# An antibody Fv against a fungal CENP-V/GFA domain protein

A tryptophan, the largest of the amino acids, lies on a strand in the site this antibody is modelled against. The target is a CENP-V/GFA domain-containing protein from Dendrothele bispora. Every structure and binding outcome here is computed, with nothing measured in the laboratory.

Target: MSSSQTREGTCLCEANKFTVKGDPMSYFVCHCSNCKKQAGSAFTACVVFKDENIDLTGSQNMGQFADSKTKSGSTMIRHFCNKCGSTMLARPDQNHLPNNWIVPASLIEGHEAWTPQKEFFSENKCAFVKDLEIISTDKA

Starting Fv: VH: EVQLVESGGGLVQPGGSLRLSCAASGFTLSYYIMHWVRQAPGKGLEWVASINPNQGNTYYADSVKGRFTISADTSKNTAYLQMNSLRAEDTAVYYCARPPKNPNLLFAMDYWGQGTLVTVSS VL: DIQMTQSPSSLSASVGDRVTITCRASQSISIFLAWYQQKPGKAPKLLIYSASRLQSGVPSRFSGSRSGTDFTLTISSLQPEDFATYYCQQNLITRTTFGEGTKVEIK

HC and LC mark the binder's heavy and light chains, each numbered sequentially; residues without a chain label belong to the target. Each candidate is compared with the template, the best design so far.

## The light-chain loops and their neighbours

If I swap LC Ile93 to Phe and LC Thr94 to Pro, does predicted binding go down?

Result: Yes, it drops sharply, and no reliable complex emerges. In the template's CDR-L3, LC Ile93 only grazes Asp93 and Gln94, while LC Thr94 hydrogen-bonds to Asp93 through backbone and side chain. Proline has neither a backbone NH nor a hydroxyl, making it the likelier culprit.

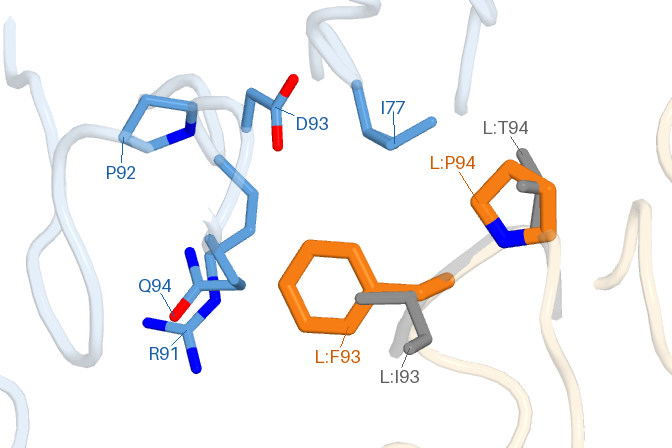
LC Ile93 to Phe and LC Thr94 to Pro near Arg91, Asp93 and Gln94, with old side chains gray, new ones orange and target residues blue. Only one of the repeated predictions is pictured each time, with dashes for its possible hydrogen bonds; a bond that most other predictions lack is treated as absent in the text.

Are LC Ile31 to Leu and LC Arg53 to Lys together predicted to enhance affinity, reduce it or be neutral?

Result: They greatly reduce it, leaving the pose uncertain. LC Ile31 rests against Leu56 and Gln60, and LC Arg53 against Gln60. Both swaps are conservative, and these contacts do not explain so large a loss.

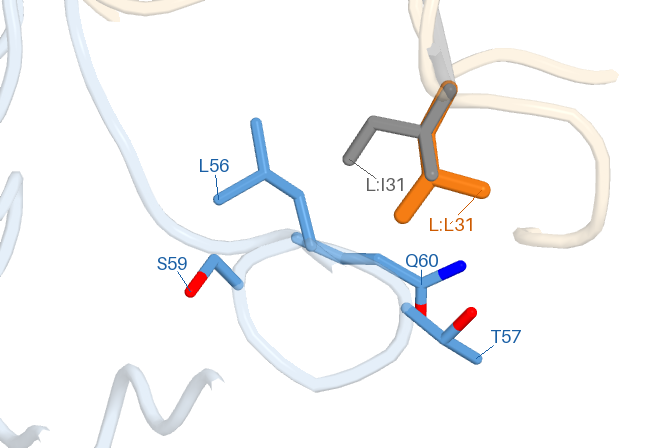
LC Ile31 to Leu, overlaid on the template's pose beside Leu56 and Gln60.

Is the candidate with HC Tyr59 to Arg and LC Phe32 to Val expected to bind worse?

Result: Yes, far worse, with no dependable pose. HC Tyr59 hydrogen-bonds to Ser68, and LC Phe32 nestles against Leu56, His79 and Trp101. Valine is probably too short to span that patch, though either swap could be responsible.

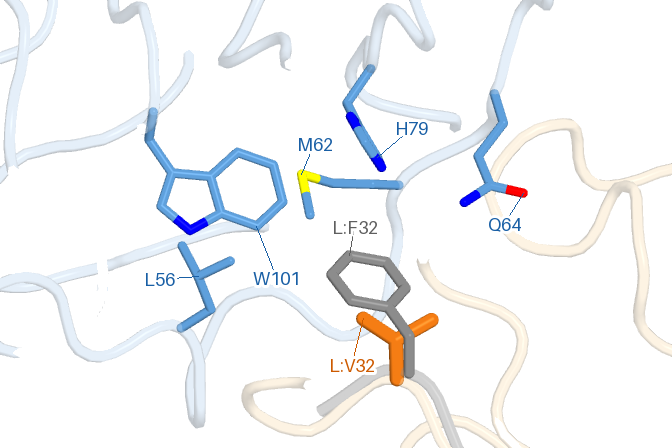
LC Phe32 to Val, overlaid on the template's pose near Leu56, His79 and Trp101.

True or false: LC Ser28 to Met with LC Ile93 to Tyr would favor predicted binding.

Result: False; it is about unchanged. LC Met28 gives up serine's hydrogen bond to Asp51. LC Tyr93 gains hydrogen bonds to Arg91 and Asn99 and lies along Asp93, Gln94 and Asn95, so gain and loss may cancel. That a ring fits here also points to proline as the earlier problem.

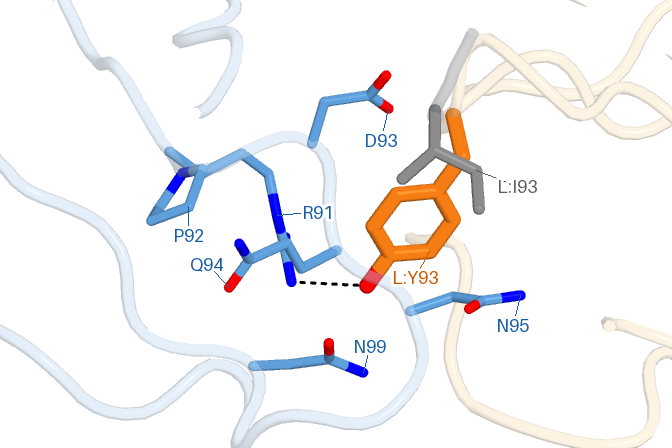
LC Ile93 to Tyr among Arg91, Asp93, Gln94, Asn95 and Asn99.

## CDR-H3 and the light-chain contact surface

How do HC Leu106 to Phe and LC Thr94 to Ala change predicted affinity?

Result: They probably lower it greatly, and the complex cannot be placed with confidence. HC Leu106 lies along Gln64, Phe65 and Ala66, with a backbone hydrogen bond to Gln64. Phenylalanine may crowd that strand, while alanine removes the hydroxyl facing Asp93.

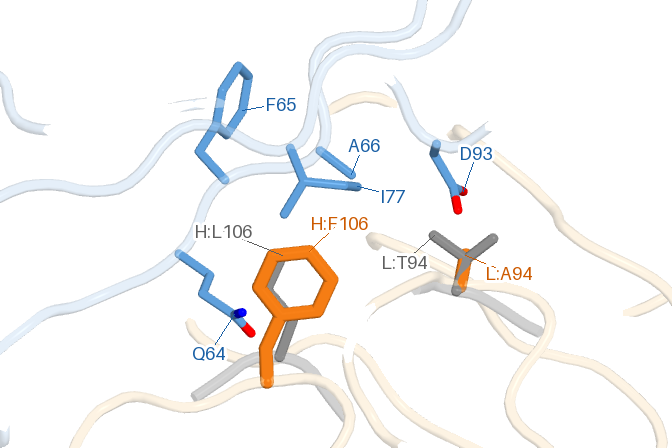
HC Leu106 to Phe and LC Thr94 to Ala, with Gln64, Phe65, Ala66 and Asp93.

If I introduce LC Gln27 to Arg and LC Ser28 to Tyr, does modelled binding fall?

Result: No, it holds steady. LC Arg27 keeps glutamine's contact with Leu97, loses Pro98 and brings positive charge near Arg91. LC Tyr28 leans on Asp51 without serine's hydrogen bond, and LC Leu92 loses contact with Trp101. This edge seems forgiving.

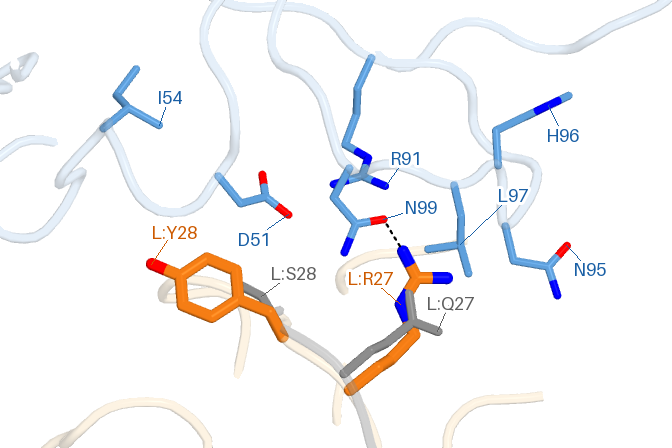
LC Gln27 to Arg and LC Ser28 to Tyr near Asp51, Arg91 and Leu97.

Is the pairing of LC Phe32 to Trp and LC Arg53 to Glu enhancing, reducing or neutral for computed affinity?

Result: Strongly reducing, with no trustworthy pose. Tryptophan may be too bulky for phenylalanine's place against Leu56, His79 and Trp101, while glutamate shortens the side chain beside Gln60 and reverses its charge.

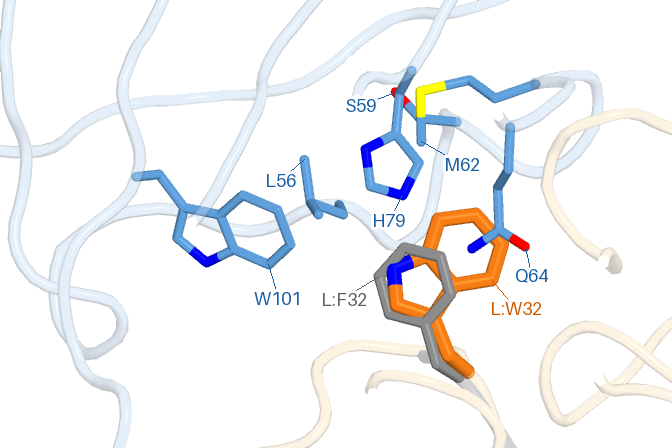
LC Phe32 to Trp, overlaid on the template's pose near Leu56, His79 and Trp101.

With LC Ile31 to Phe and LC Thr94 to Ser, is the candidate predicted to bind worse?

Result: No, about equally. LC Phe31 keeps Leu56 and Gln60 and adds Ser59, although LC Phe32 loses Leu56. HC Gln55 gains hydrogen bonding to Ser68, and HC Asn104 to Gln64. LC Ser94 preserves the hydrogen bonding to Asp93, suggesting that the hydroxyl, absent from proline and alanine, matters more than threonine's methyl.

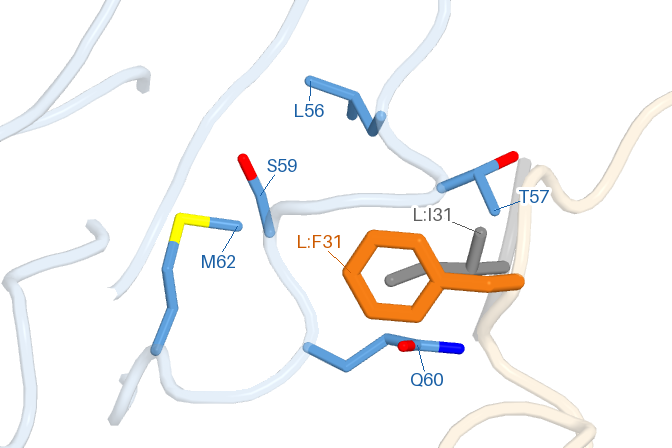
LC Ile31 to Phe beside Leu56, Ser59 and Gln60.

## The heavy-chain loops, CDR-L1 and CDR-L2

True or false: HC Asn54 to Tyr with HC Pro103 to Asn would favor modelled binding.

Result: False; it stays much the same. HC position 54 makes no lasting contact either way. HC Asn103 trades proline's contact with Asn82 for a backbone-to-backbone hydrogen bond with Gln64, while HC Asn102 loses its bond to Asn82, plausibly an even exchange.

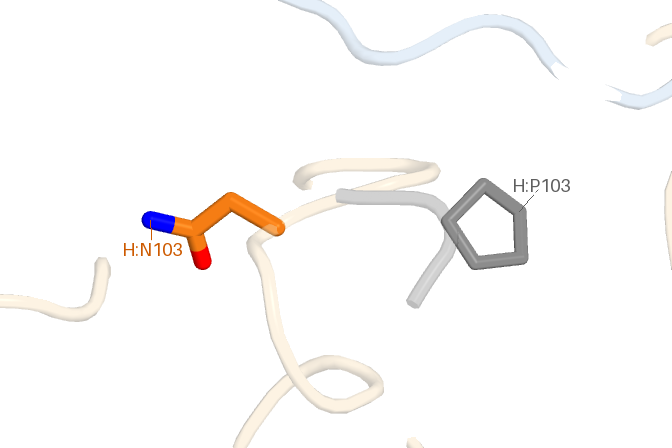
HC Pro103 to Asn, with the old binder overlaid on the new pose and no target residue close enough to draw.

What do HC Leu106 to Gly and LC Phe32 to His do to expected affinity?

Result: They probably lower it steeply, and no convincing pose remains. Glycine removes the side chain lying along Gln64 to Ala66, and histidine offers Leu56 and Trp101 a smaller, more polar ring. Both could weaken hydrophobic packing.

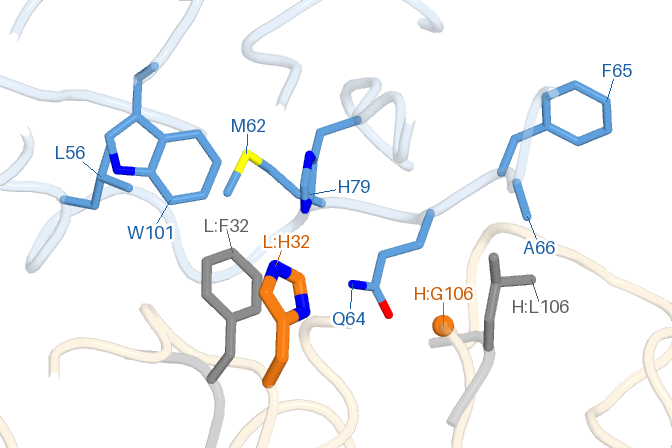
LC Phe32 to His and HC Leu106 to Gly, with Leu56, Gln64, Ala66, His79 and Trp101.

If I swap LC Phe32 to Val and LC Ser52 to Val, does computed binding go down?

Result: Yes, drastically, leaving the docking unresolved. LC Val52 cannot make serine's side-chain hydrogen bond to Gln60. LC Val32 has now fared badly with different partners, which casts suspicion on losing the ring against Trp101.

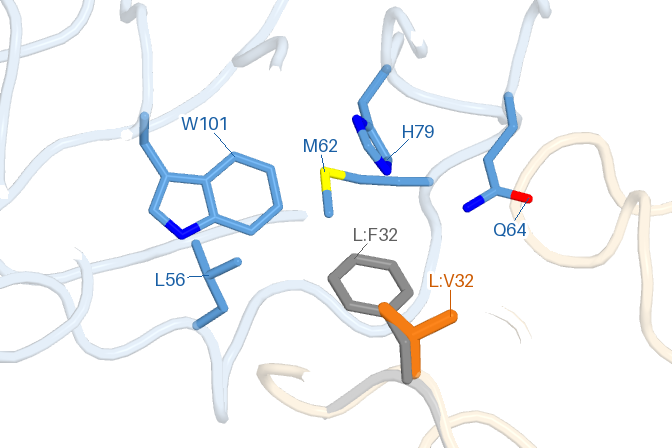
LC Phe32 to Val, overlaid on the template's pose beside Leu56, His79 and Trp101.

Do HC Tyr32 to Ile and LC Ser30 to Gln count as enhancing, reducing or neutral for predicted affinity?

Result: Strongly enhancing, and both swaps enter the template. LC Ser30 only brushes Asp51, Leu56 and Trp101. The longer glutamine hydrogen-bonds to the backbone of Asp51, Ile54 and Leu56 and to the Asp51 side chain, while resting on Leu56 and Trp101. LC Ile31 also gains Thr57. HC position 32 has no persistent contact before or after, so glutamine is the likelier cause, though it is not tested alone.

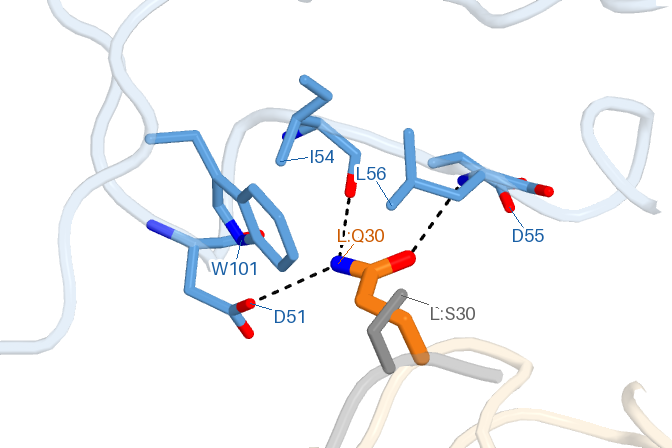
LC Ser30 to Gln among Asp51, Ile54, Leu56 and Trp101.

Is the candidate with LC Ile31 to Arg and LC Ser50 to Asp expected to bind worse?

Result: Yes, much worse, with no credible pose. LC Ile31 now touches Leu56, Thr57, Ser59 and Gln60, and LC Ser50 sits against Gln60 with a backbone hydrogen bond. Burying new charges against this uncharged stretch may be costly.

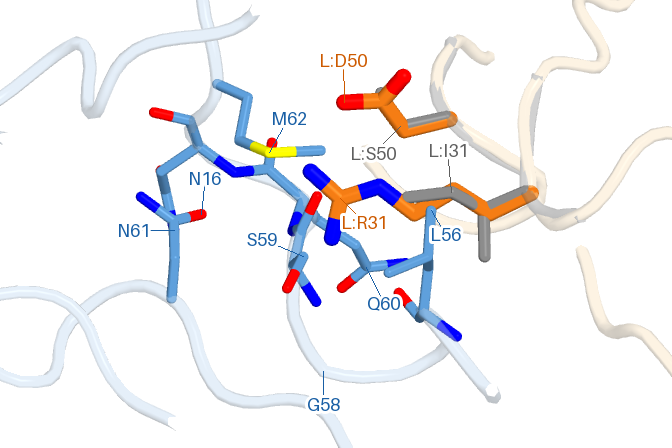
LC Ile31 to Arg and LC Ser50 to Asp, overlaid on the template's pose near Leu56, Ser59 and Gln60.

True or false: HC Pro103 to Leu with LC Gln55 to Ala would favor predicted binding.

Result: True, and both are carried forward. Where proline simply touches Asn82, HC Leu103 makes a backbone hydrogen bond to it. HC Asn104 gains contact with Phe80 and a hydrogen bond to Asn82, while HC Asn102 loses its Asn82 bond and HC Leu105 leaves Gln64. LC position 55 makes no regular contact either way. CDR-H3 may settle better, but removing proline cannot be the whole story, since the asparagine candidate gains nothing.

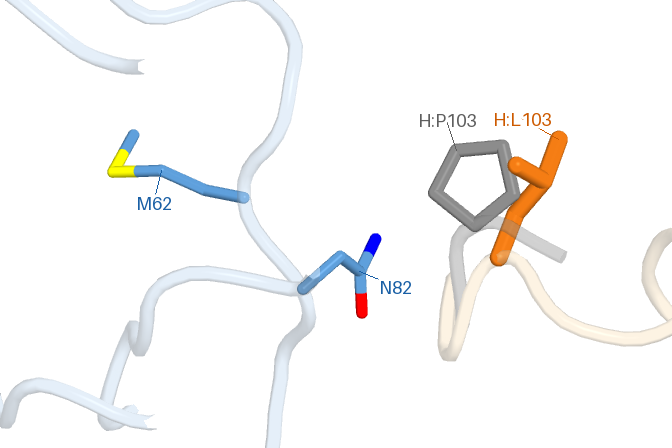
HC Pro103 to Leu near Met62 and Asn82.

How do LC Phe32 to Ile and LC Arg53 to Phe change computed affinity?

Result: They probably lower it greatly. LC Ile32 loses Leu56 and only skims His79 and Trp101. LC Phe53 loses arginine's close contact with Gln60 and its hydrogen bond to Asn61, and LC Ser50 loses its backbone bond to Gln60. New contacts from HC Leu106 to Phe65, and from HC Phe107 to Gln64 and Ile77, apparently cannot compensate.

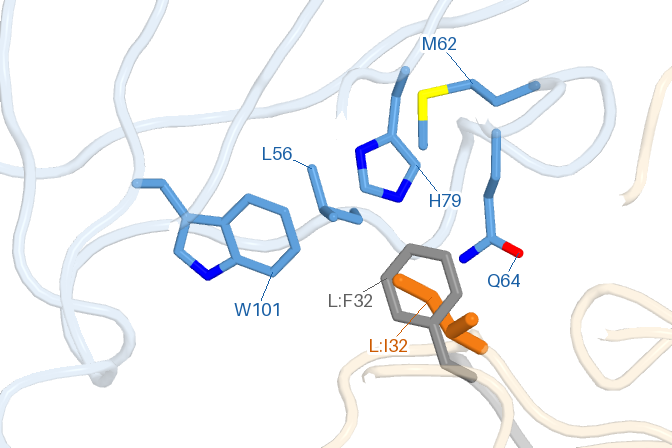
LC Phe32 to Ile near Leu56, Gln64, His79 and Trp101.

If I introduce HC Phe107 to Leu and LC Gln30 to Ser, does predicted binding fall?

Result: Yes, steeply. HC position 107 only grazes Gln64 with either side chain, whereas LC Ser30 loses glutamine's hydrogen bonds and retains just a faint touch on Leu56. This supports glutamine as the source of the earlier gain.

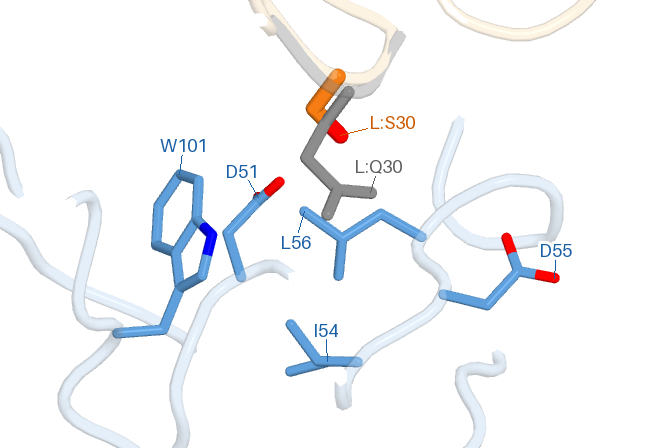
LC Gln30 to Ser among Asp51, Ile54, Leu56 and Trp101.

## The whole interface

The best design carries HC Tyr32 to Ile, HC Pro103 to Leu, LC Ser30 to Gln and LC Gln55 to Ala. It is predicted to bind far better than the start, with a confidently modelled interface.

Final Fv: VH: EVQLVESGGGLVQPGGSLRLSCAASGFTLSYIIMHWVRQAPGKGLEWVASINPNQGNTYYADSVKGRFTISADTSKNTAYLQMNSLRAEDTAVYYCARPPKNLNLLFAMDYWGQGTLVTVSS VL: DIQMTQSPSSLSASVGDRVTITCRASQSIQIFLAWYQQKPGKAPKLLIYSASRLASGVPSRFSGSRSGTDFTLTISSLQPEDFATYYCQQNLITRTTFGEGTKVEIK

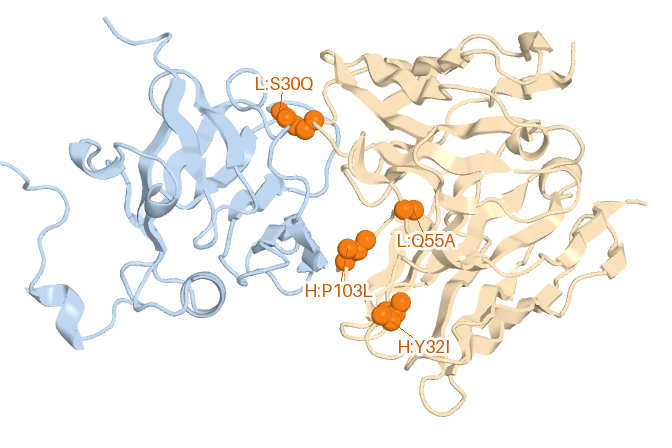
The final complex, with the target pale blue, the binder pale orange and the changed side chains as orange spheres.

What does this target want from a binder? Swaps come in pairs, so single-position preferences are inferences. Around Leu56 and Trp101, the predictions favor phenylalanine at LC 32 and glutamine at LC 30, whose amide reaches the backbone of the Asp51 to Leu56 loop. They favor isoleucine or phenylalanine at LC 31, a small hydroxyl side chain at LC 94 for Asp93, and leucine at HC 106 along Gln64 and at HC 103 beside Asn82.

Around Gln60, the predictions favor keeping LC Ser50, LC Ser52 and LC Arg53. The final model also has framework LC Arg66 salt-bridged to Asp55, and HC Asn57 and HC Tyr59 hydrogen-bonded to Ser68. LC 27, 28 and 93 appear to allow variety. The predictions disfavor replacing LC Phe32 or LC Arg53, resizing HC Leu106, removing the LC 94 hydroxyl, shortening LC Gln30, and adding charge at LC 31 and 50 together.